# Reshaping a minibinder against a TNase-like protein

The target is a TNase-like domain-containing protein from Rhodospirillales.

Target sequence: MLNKYWFGISLVLAGLAAPVDARASDCYPWPLRESKGSYAYDGDTIYIRMPGLPDPIAEMSVRVAGIDTPEIRGACEVEKAAAKIARNRVRQLLDDANLTNTPVQFCNPEWGRYGGRVVAWVAIGNIWLHELLIGEGLARPYSGGERAGWCNVPD

Starting binder: MNFKSGSPRERIEQLLEVYERALSELENGTMGLEDPEYLLQRDAVLAGYGVTDDEADKDEAGSIQILIEHTKLAISIYKEFLAQ

Here is the predicted structure of the unmutated complex.
Amino acid sequence: MLNKYWFGISLVLAGLAAPVDARASDCYPWPLRESKGSYAYDGDTIYIRMPGLPDPIAEMSVRVAGIDTPEIRGACEVEKAAAKIARNRVRQLLDDANLTNTPVQFCNPEWGRYGGRVVAWVAIGNIWLHELLIGEGLARPYSGGERAGWCNVPD
Amino acid sequence: MNFKSGSPRERIEQLLEVYERALSELENGTMGLEDPEYLLQRDAVLAGYGVTDDEADKDEAGSIQILIEHTKLAISIYKEFLAQ
Repeated sequence: MLNKYWFGISLVLAGLAAPVDARASDCYPWPLRESKGSYAYDGDTIYIRMPGLPDPIAEMSVRVAGIDTPEIRGACEVEKAAAKIARNRVRQLLDDANLTNTPVQFCNPEWGRYGGRVVAWVAIGNIWLHELLIGEGLARPYSGGERAGWCNVPD
Repeated sequence: MNFKSGSPRERIEQLLEVYERALSELENGTMGLEDPEYLLQRDAVLAGYGVTDDEADKDEAGSIQILIEHTKLAISIYKEFLAQ
């Protein structure tokens, strides 16, 4: 029986306090890490330091679950430009969260195929990052499989 | 592979398994070198060694060797931690 589940919809059944988001049953407040002066590589990759591990292995990144963003190393100039916009938005959100002491949580994490990477849902305060970025047109929904390109946008 | 919450020791055990598989794939030439997820991880590691993305692209064999040595270092650290 885990304390982090006391914020879920289970409040409805047991009369207990609901967690911030019941769909997120396993959330971790991993510290943000700066790399080259920012908390994010791009729109879906966030730098963290995994607690309880020694450096340099504690330096990890989180891939934001549920979305795909344009790649910084994209195949065309349109994709590269779009990637910078998404990156700047995520960096701003994380910078603002840090300045305001807004919790950033990483939920239902899974180890990536390659070491030093975790896939997780990201909540900034009460906002799911994947939902925000999709709603702002900076990301597309993604659940696996073949990724759609970003270069088929008219000039 | 599901991440499980646990003690620091349990997390290192899980990471050790991931890193040992990655090392095997790098050494056996079975790593998916065109996989965007591989490229993101490669670039992140190599940046810590002062290698730009462009330099890494121009010398994939050298990049793989740096990844192998980095992965061996991580495995060594994990095993040393677990031996305590």

All structures and outcomes here come from comparing computed models, not from measurement.

Round 1 puts tyrosine in place of Glu37, threonine in place of Leu39 and isoleucine in place of Leu40, all in the binder's second helix. Predicted binding is on par with the start, which remains the baseline. Neither design docks convincingly, so there are no contacts to compare.

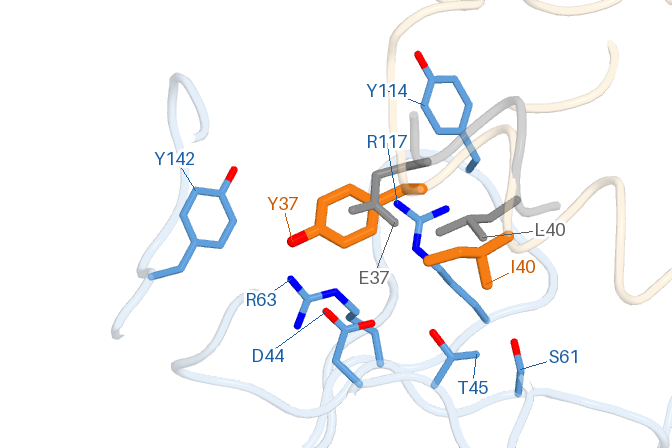
Tyr37 and Ile40 replace glutamate and leucine near target Asp44, Thr45 and Arg117, with old side chains gray, new ones orange and target residues blue. Here and below, any dashes link polar atoms that lie close in one sampled model; a bond that most other predictions lack is treated as absent in the text.

Round 2 tries lysine in place of Leu40, isoleucine in place of Ala44 and, in helix 4, valine in place of Ile77. Predicted affinity goes up sharply, making this the baseline. The binder now has a defined pose. Its Lys40 forms salt bridges with the target's acidic Asp42, Asp44 and Glu71, while Ile44 rests against target Tyr41 and Tyr47, and Val77 against target Pro54. Charge pairing and nonpolar packing plausibly both help, though their shares cannot be separated.

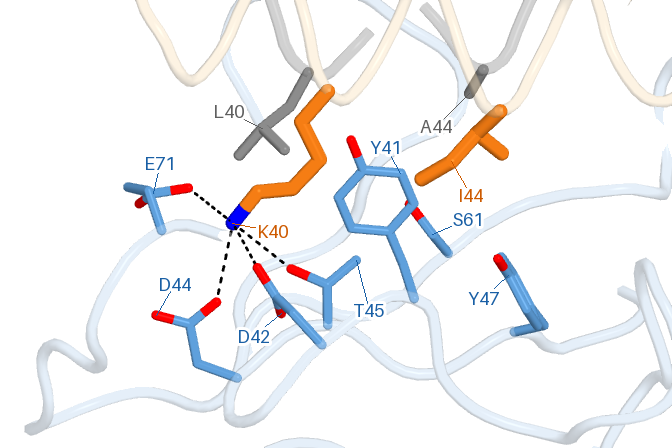
Lys40 and Ile44 replace leucine and alanine beside target Tyr41, Asp42, Asp44, Tyr47 and Glu71.

With leucine in place of Tyr19 and tryptophan in place of Asp57, modelled binding falls in round 3. Leucine, in helix 1, cannot keep tyrosine's hydrogen bond to the backbone of target Gly116. Tryptophan, in helix 3, leans on target Arg73 where aspartate paired with its charge. Either loss could matter, and the baseline stays.

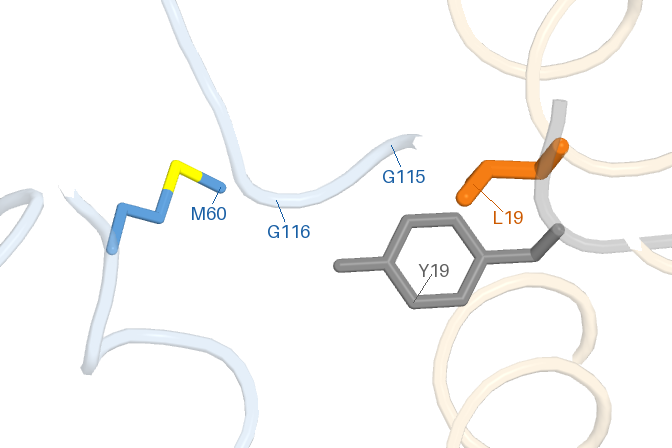
Leu19 replaces tyrosine near target Gly115 and Gly116.

If we introduce lysine in place of Glu37, alanine in place of Leu73 and lysine in place of Tyr78, round 4 predicts much looser binding. Reversing the charge at 37 removes salt bridges to target Arg117 and Arg147. Helix 4 also gives up much of its hold on the target's nonpolar Leu53, Pro56 and Ile57, and the binder shifts.

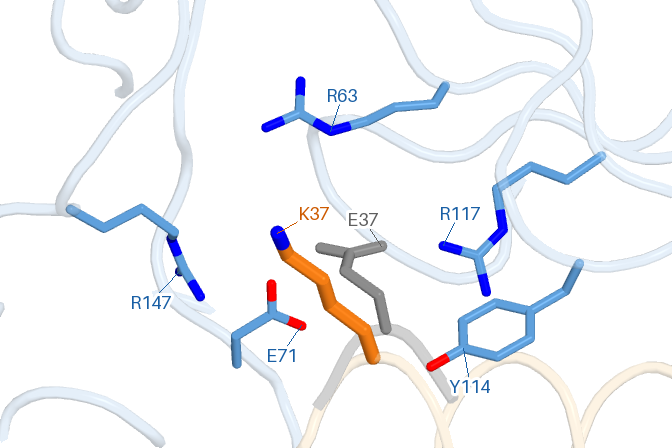
Lys37 replaces glutamate near target Arg117 and Arg147.

The round 5 variant has phenylalanine in place of Tyr49 and asparagine in place of Asp53, and its predicted binding is weaker than the baseline's. Either ring at 49 only grazes target Pro56. The likelier cause is in helix 3, where neutral asparagine loses the salt bridge to target Lys36.

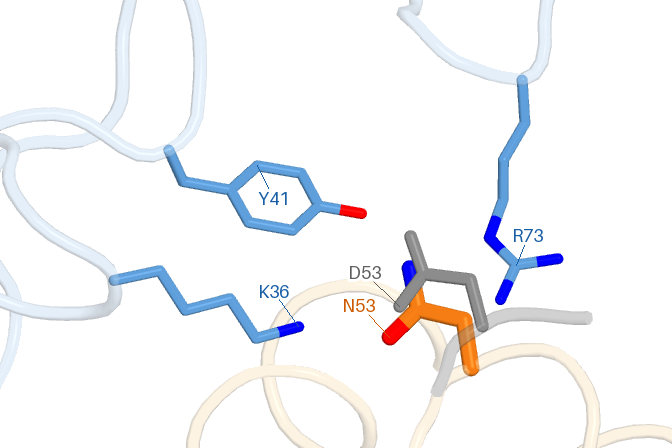
Asn53 replaces aspartate near target Lys36, Tyr41 and Arg73.

Round 6 puts asparagine in place of Arg42 and leucine in place of Ile44, and computed affinity drops steeply. Removing a positive charge near target Arg73 looks helpful on paper. However, leucine loses isoleucine's contact with target Tyr47, the pose moves, and binder Glu25 parts from target Arg113. Side-chain shape at 44 may matter, though it is not tested alone.

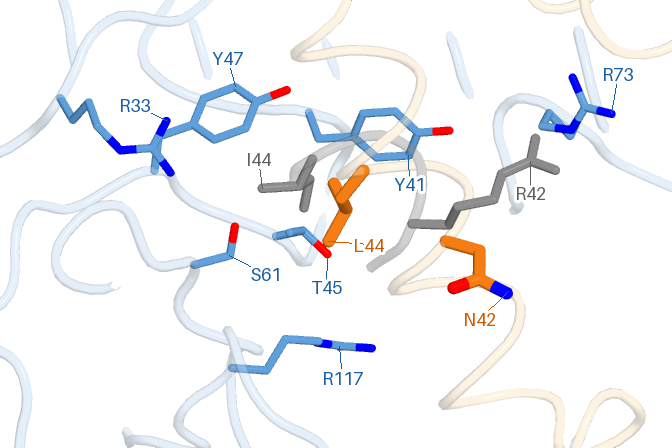
Leu44 and Asn42 replace isoleucine and arginine near target Tyr41, Tyr47 and Arg73.

With tyrosine in place of Arg11 and arginine in place of Lys40, predicted binding falls heavily in round 7. Position 11, in helix 1, trades a backbone hydrogen bond with target Trp111 for packing. Arg40 keeps the charge but loses the bridge to target Asp44 and lies near the target's positive Arg117, suggesting that its broader tip fits poorly.

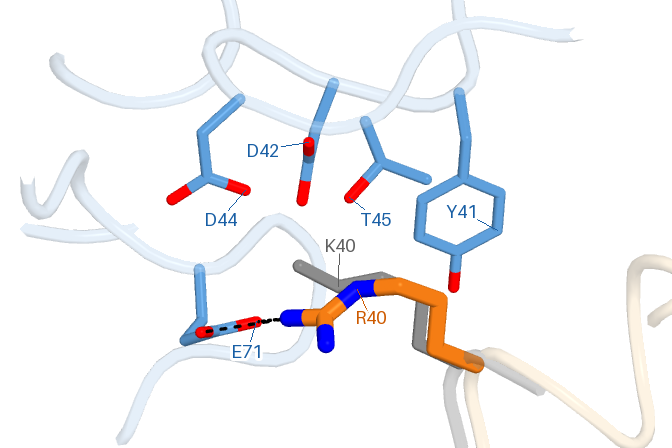
Arg40 replaces lysine near target Asp42, Asp44 and Glu71.

Introduce leucine in place of Phe3, lysine in place of Leu39 and glutamate in place of Asp43, as round 8 does, and expected binding is far looser. In the baseline, Phe3 nestles against target Trp30, Pro109 and Trp111, Leu39 touches target Arg73, and Asp43 bonds with target Tyr41 and Arg73. The variant finds no reliable pose, so the damage cannot be traced.

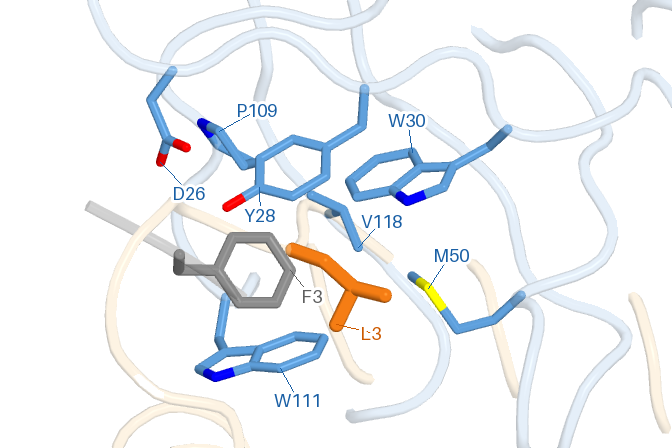
Leu3 replaces phenylalanine, overlaid on the baseline pose near target Trp30, Pro109 and Trp111.

Round 9 assesses arginine in place of Lys4, methionine in place of Tyr38 and phenylalanine in place of Tyr49, and modelled binding is weaker than the baseline's. Position 4, in the opening loop, loses target Asp26, while Met38 still reaches target Tyr114. Binder Asp35 and Asp43 also lose hydrogen bonds to target tyrosines, so the cost may be partly indirect.

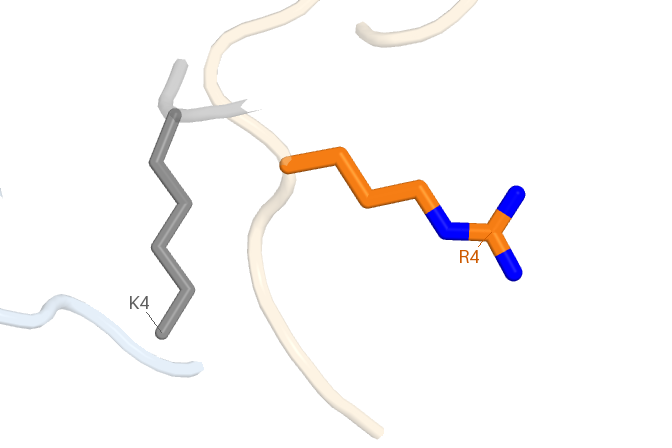
Arg4 replaces lysine, with the old binder overlaid on the new pose.

In round 10, with glutamate in place of Tyr38 and asparagine in place of Asp57, predicted affinity goes far down. Glutamate still meets target Tyr114 but offers it no aromatic ring. Asparagine reduces the salt bridge with target Arg73 to a hydrogen bond. Together with round 3, this suggests that charge at 57 is useful.

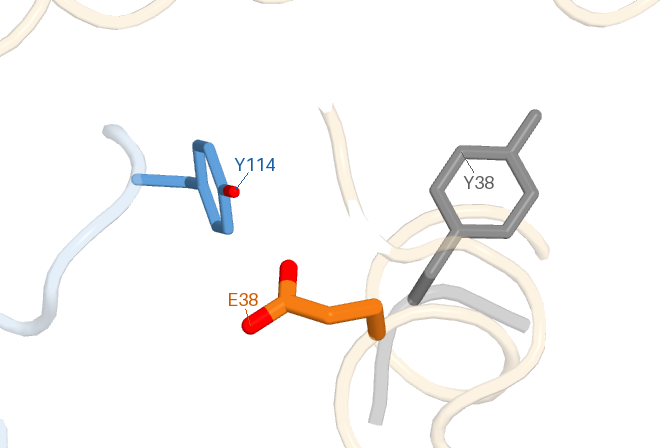
Glu38 replaces tyrosine beside target Tyr114.

With alanine in place of Val18, glutamine in place of Ala47 and isoleucine in place of Val77, computed binding falls in round 11. Gln47, in helix 2, gains hydrogen bonds to target Ser35 and Tyr47, and Ile77 reaches target Ile57. Yet binder Asp53 loses its bridge to target Lys36, which may outweigh those gains.

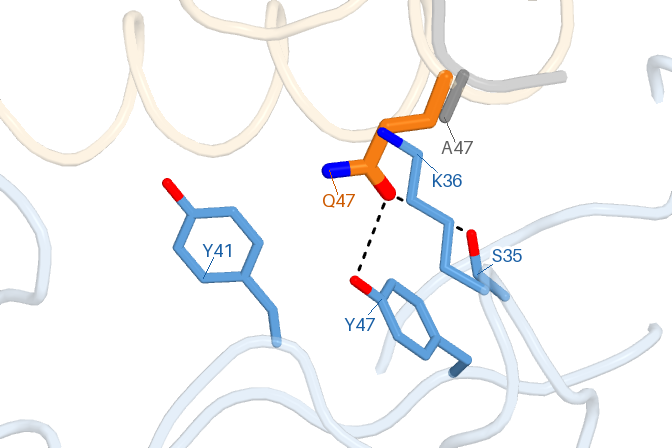
Gln47 replaces alanine near target Ser35, Lys36 and Tyr47.

If we put valine in place of Leu15 and tyrosine in place of Glu25, both in helix 1, round 12 predicts steady binding, and the baseline stays. The smaller valine still touches target Trp111. Tyrosine lies against target Arg113 instead of pairing with its charge, so that salt bridge seems replaceable.

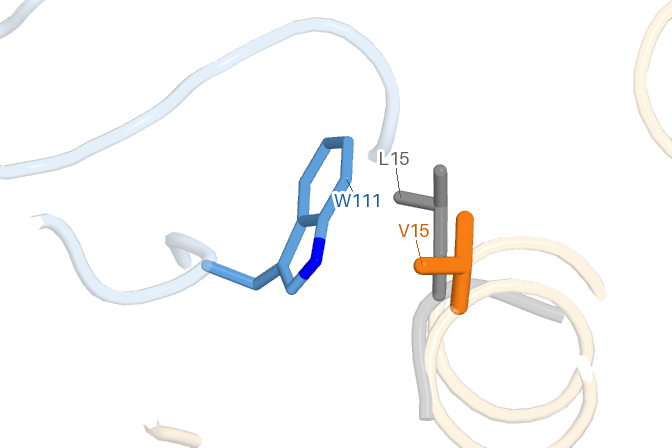
Val15 replaces leucine beside target Trp111.

The round 13 variant carries methionine in place of Val18, phenylalanine in place of Gln41 and leucine in place of Asp43, and is predicted to bind more weakly than the baseline. Methionine gains packing against target Trp111. Helix 2, though, loses hydrogen bonds to target Gly115 and Tyr41 and a salt bridge to target Arg73, which nonpolar side chains cannot supply.

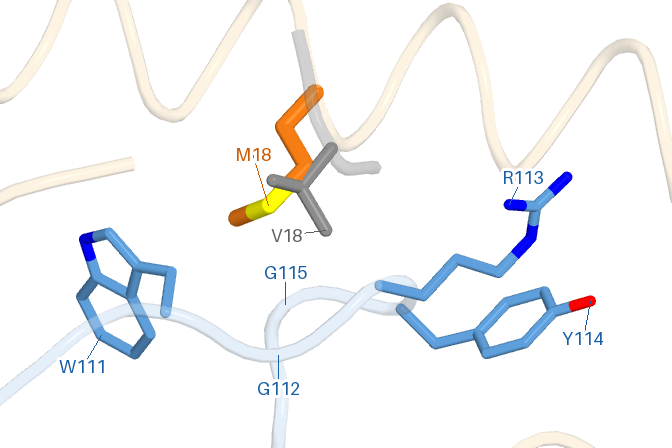
Met18 replaces valine near target Trp111 and Gly115.

Round 14 brings tyrosine in place of Phe3 and isoleucine in place of Lys40. Modelled affinity holds steady, and neither is kept. Tyr3 remains an aromatic partner for target Pro109 and Trp111. Ile40 touches target Tyr41 but forfeits lysine's salt bridges. Either those matter less than they appear to, or Tyr3 and a new bridge from binder Glu37 to target Arg63 compensate.

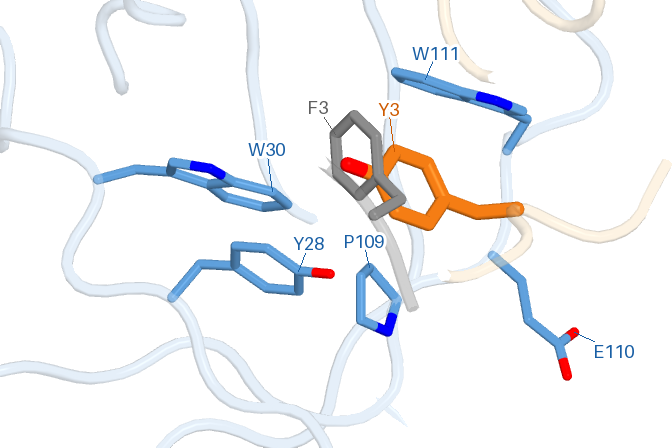
Tyr3 replaces phenylalanine near target Tyr28, Pro109 and Trp111, with the old binder overlaid.

With serine in place of Phe3, aspartate in place of Tyr49 and glutamate in place of Leu73, predicted binding falls sharply in round 15. Ser3 and Asp49 make no lasting contact, and Glu73 only brushes target Pro56. As in round 4, removing leucine from this nonpolar patch is a plausible cause.

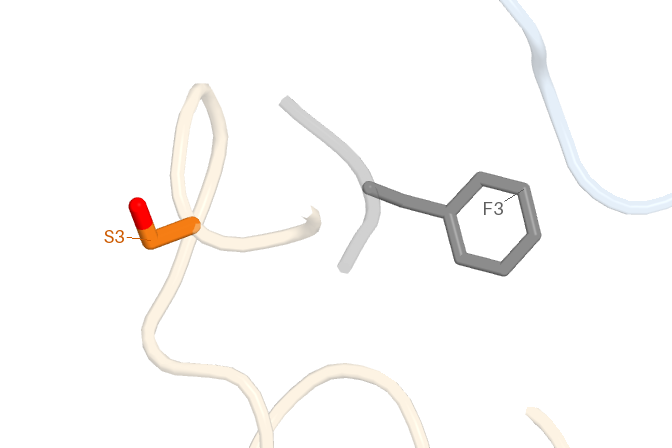
Ser3 replaces phenylalanine, with the old binder overlaid on the new pose.

If we introduce glutamine in place of Ala22 and methionine in place of Phe81, round 16 predicts tighter binding, and both join the baseline. Where alanine made no stable contact, Gln22 reaches from helix 1 to hydrogen-bond with the backbone of target Gly115. Met81 keeps helix 4 against target Leu53. The added bond is an attractive explanation, but methionine may contribute too.

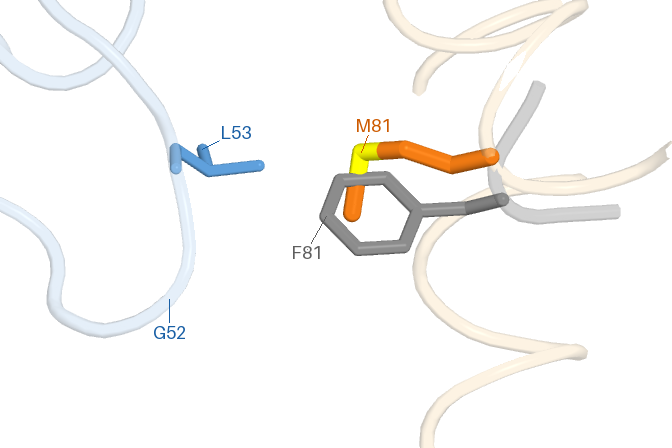
Met81 replaces phenylalanine beside target Gly52 and Leu53.

Round 17 assesses serine in place of Phe3, arginine in place of Leu39 and leucine in place of Gln41. Computed binding is on par with the baseline, which stands. Ser3 abandons the aromatic packing, Arg39 lies against target Arg73, and Leu41 keeps target Tyr114 but loses the bond to target Gly115. The contacts do not explain why this is tolerated.

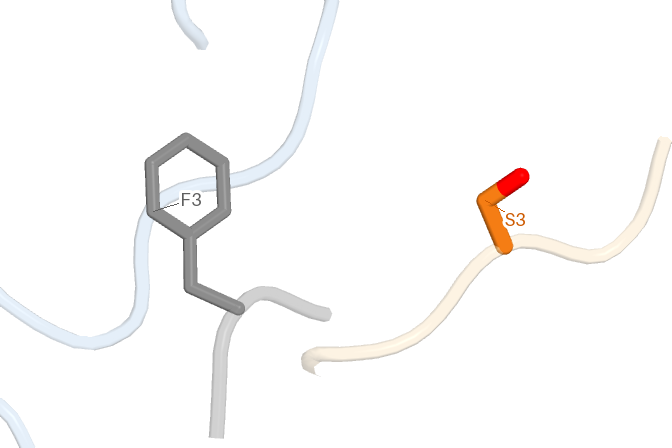
Ser3 replaces phenylalanine, shown with the earlier binder laid onto the variant's pose.

Round 18 puts phenylalanine in place of Asn2, phenylalanine in place of His70 and isoleucine in place of Val77. Predicted affinity holds steady, and none is kept. Phe2 gains target Leu53 and Trp111, Phe70 adds target Ile57, and position 77 moves from target Pro54 to Ile57. Lost hydrogen bonds from binder Arg11 and Lys40 may offset the extra packing.

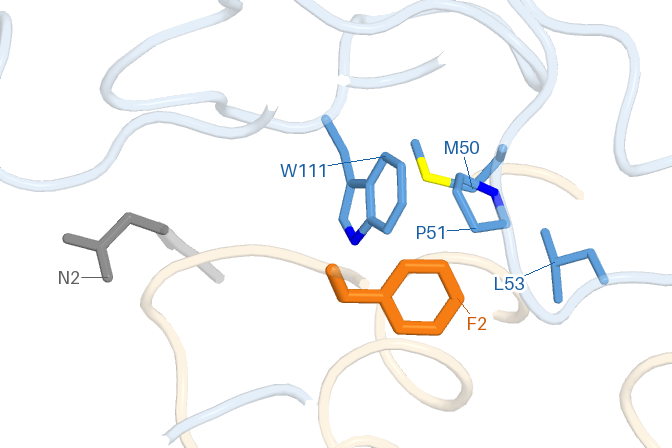
Phe2 replaces asparagine near target Leu53 and Trp111, with the old binder overlaid.

The best design overall comes from round 16. It carries Gln22, Lys40, Ile44, Val77 and Met81, and is predicted to bind far better than the start.

Final binder: MNFKSGSPRERIEQLLEVYERQLSELENGTMGLEDPEYLKQRDIVLAGYGVTDDEADKDEAGSIQILIEHTKLAISVYKEMLAQ

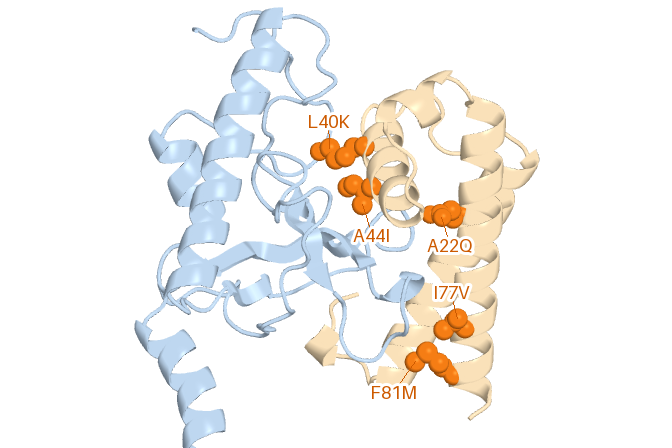
The final complex shows the target in pale blue and the binder in pale orange, with side chains that differ from the start as orange spheres.

Because substitutions come in groups, what this target wants at each position is an inference. In binder helix 2, the predictions favor isoleucine at 44 against target Tyr41 and Tyr47, and lysine at 40 facing the acidic cluster, although isoleucine is tolerated there alongside Tyr3. They favor acidic side chains at binder positions 37, 43, 53 and 57, opposite the target's arginines and Lys36. They also favor hydrogen-bonding side chains at 19 and 22 for the backbone of target Gly115 and Gly116, and hydrophobic ones at 73, 77, 78 and 81 for the target patch from Leu53 to Ile57.

Binder positions 3, 15, 25 and 41 accept change in some combinations. The predictions argue against removing those four acidic side chains, shrinking or charging Leu73, and assuming that near matches such as arginine at 40 or leucine at 44 are safe.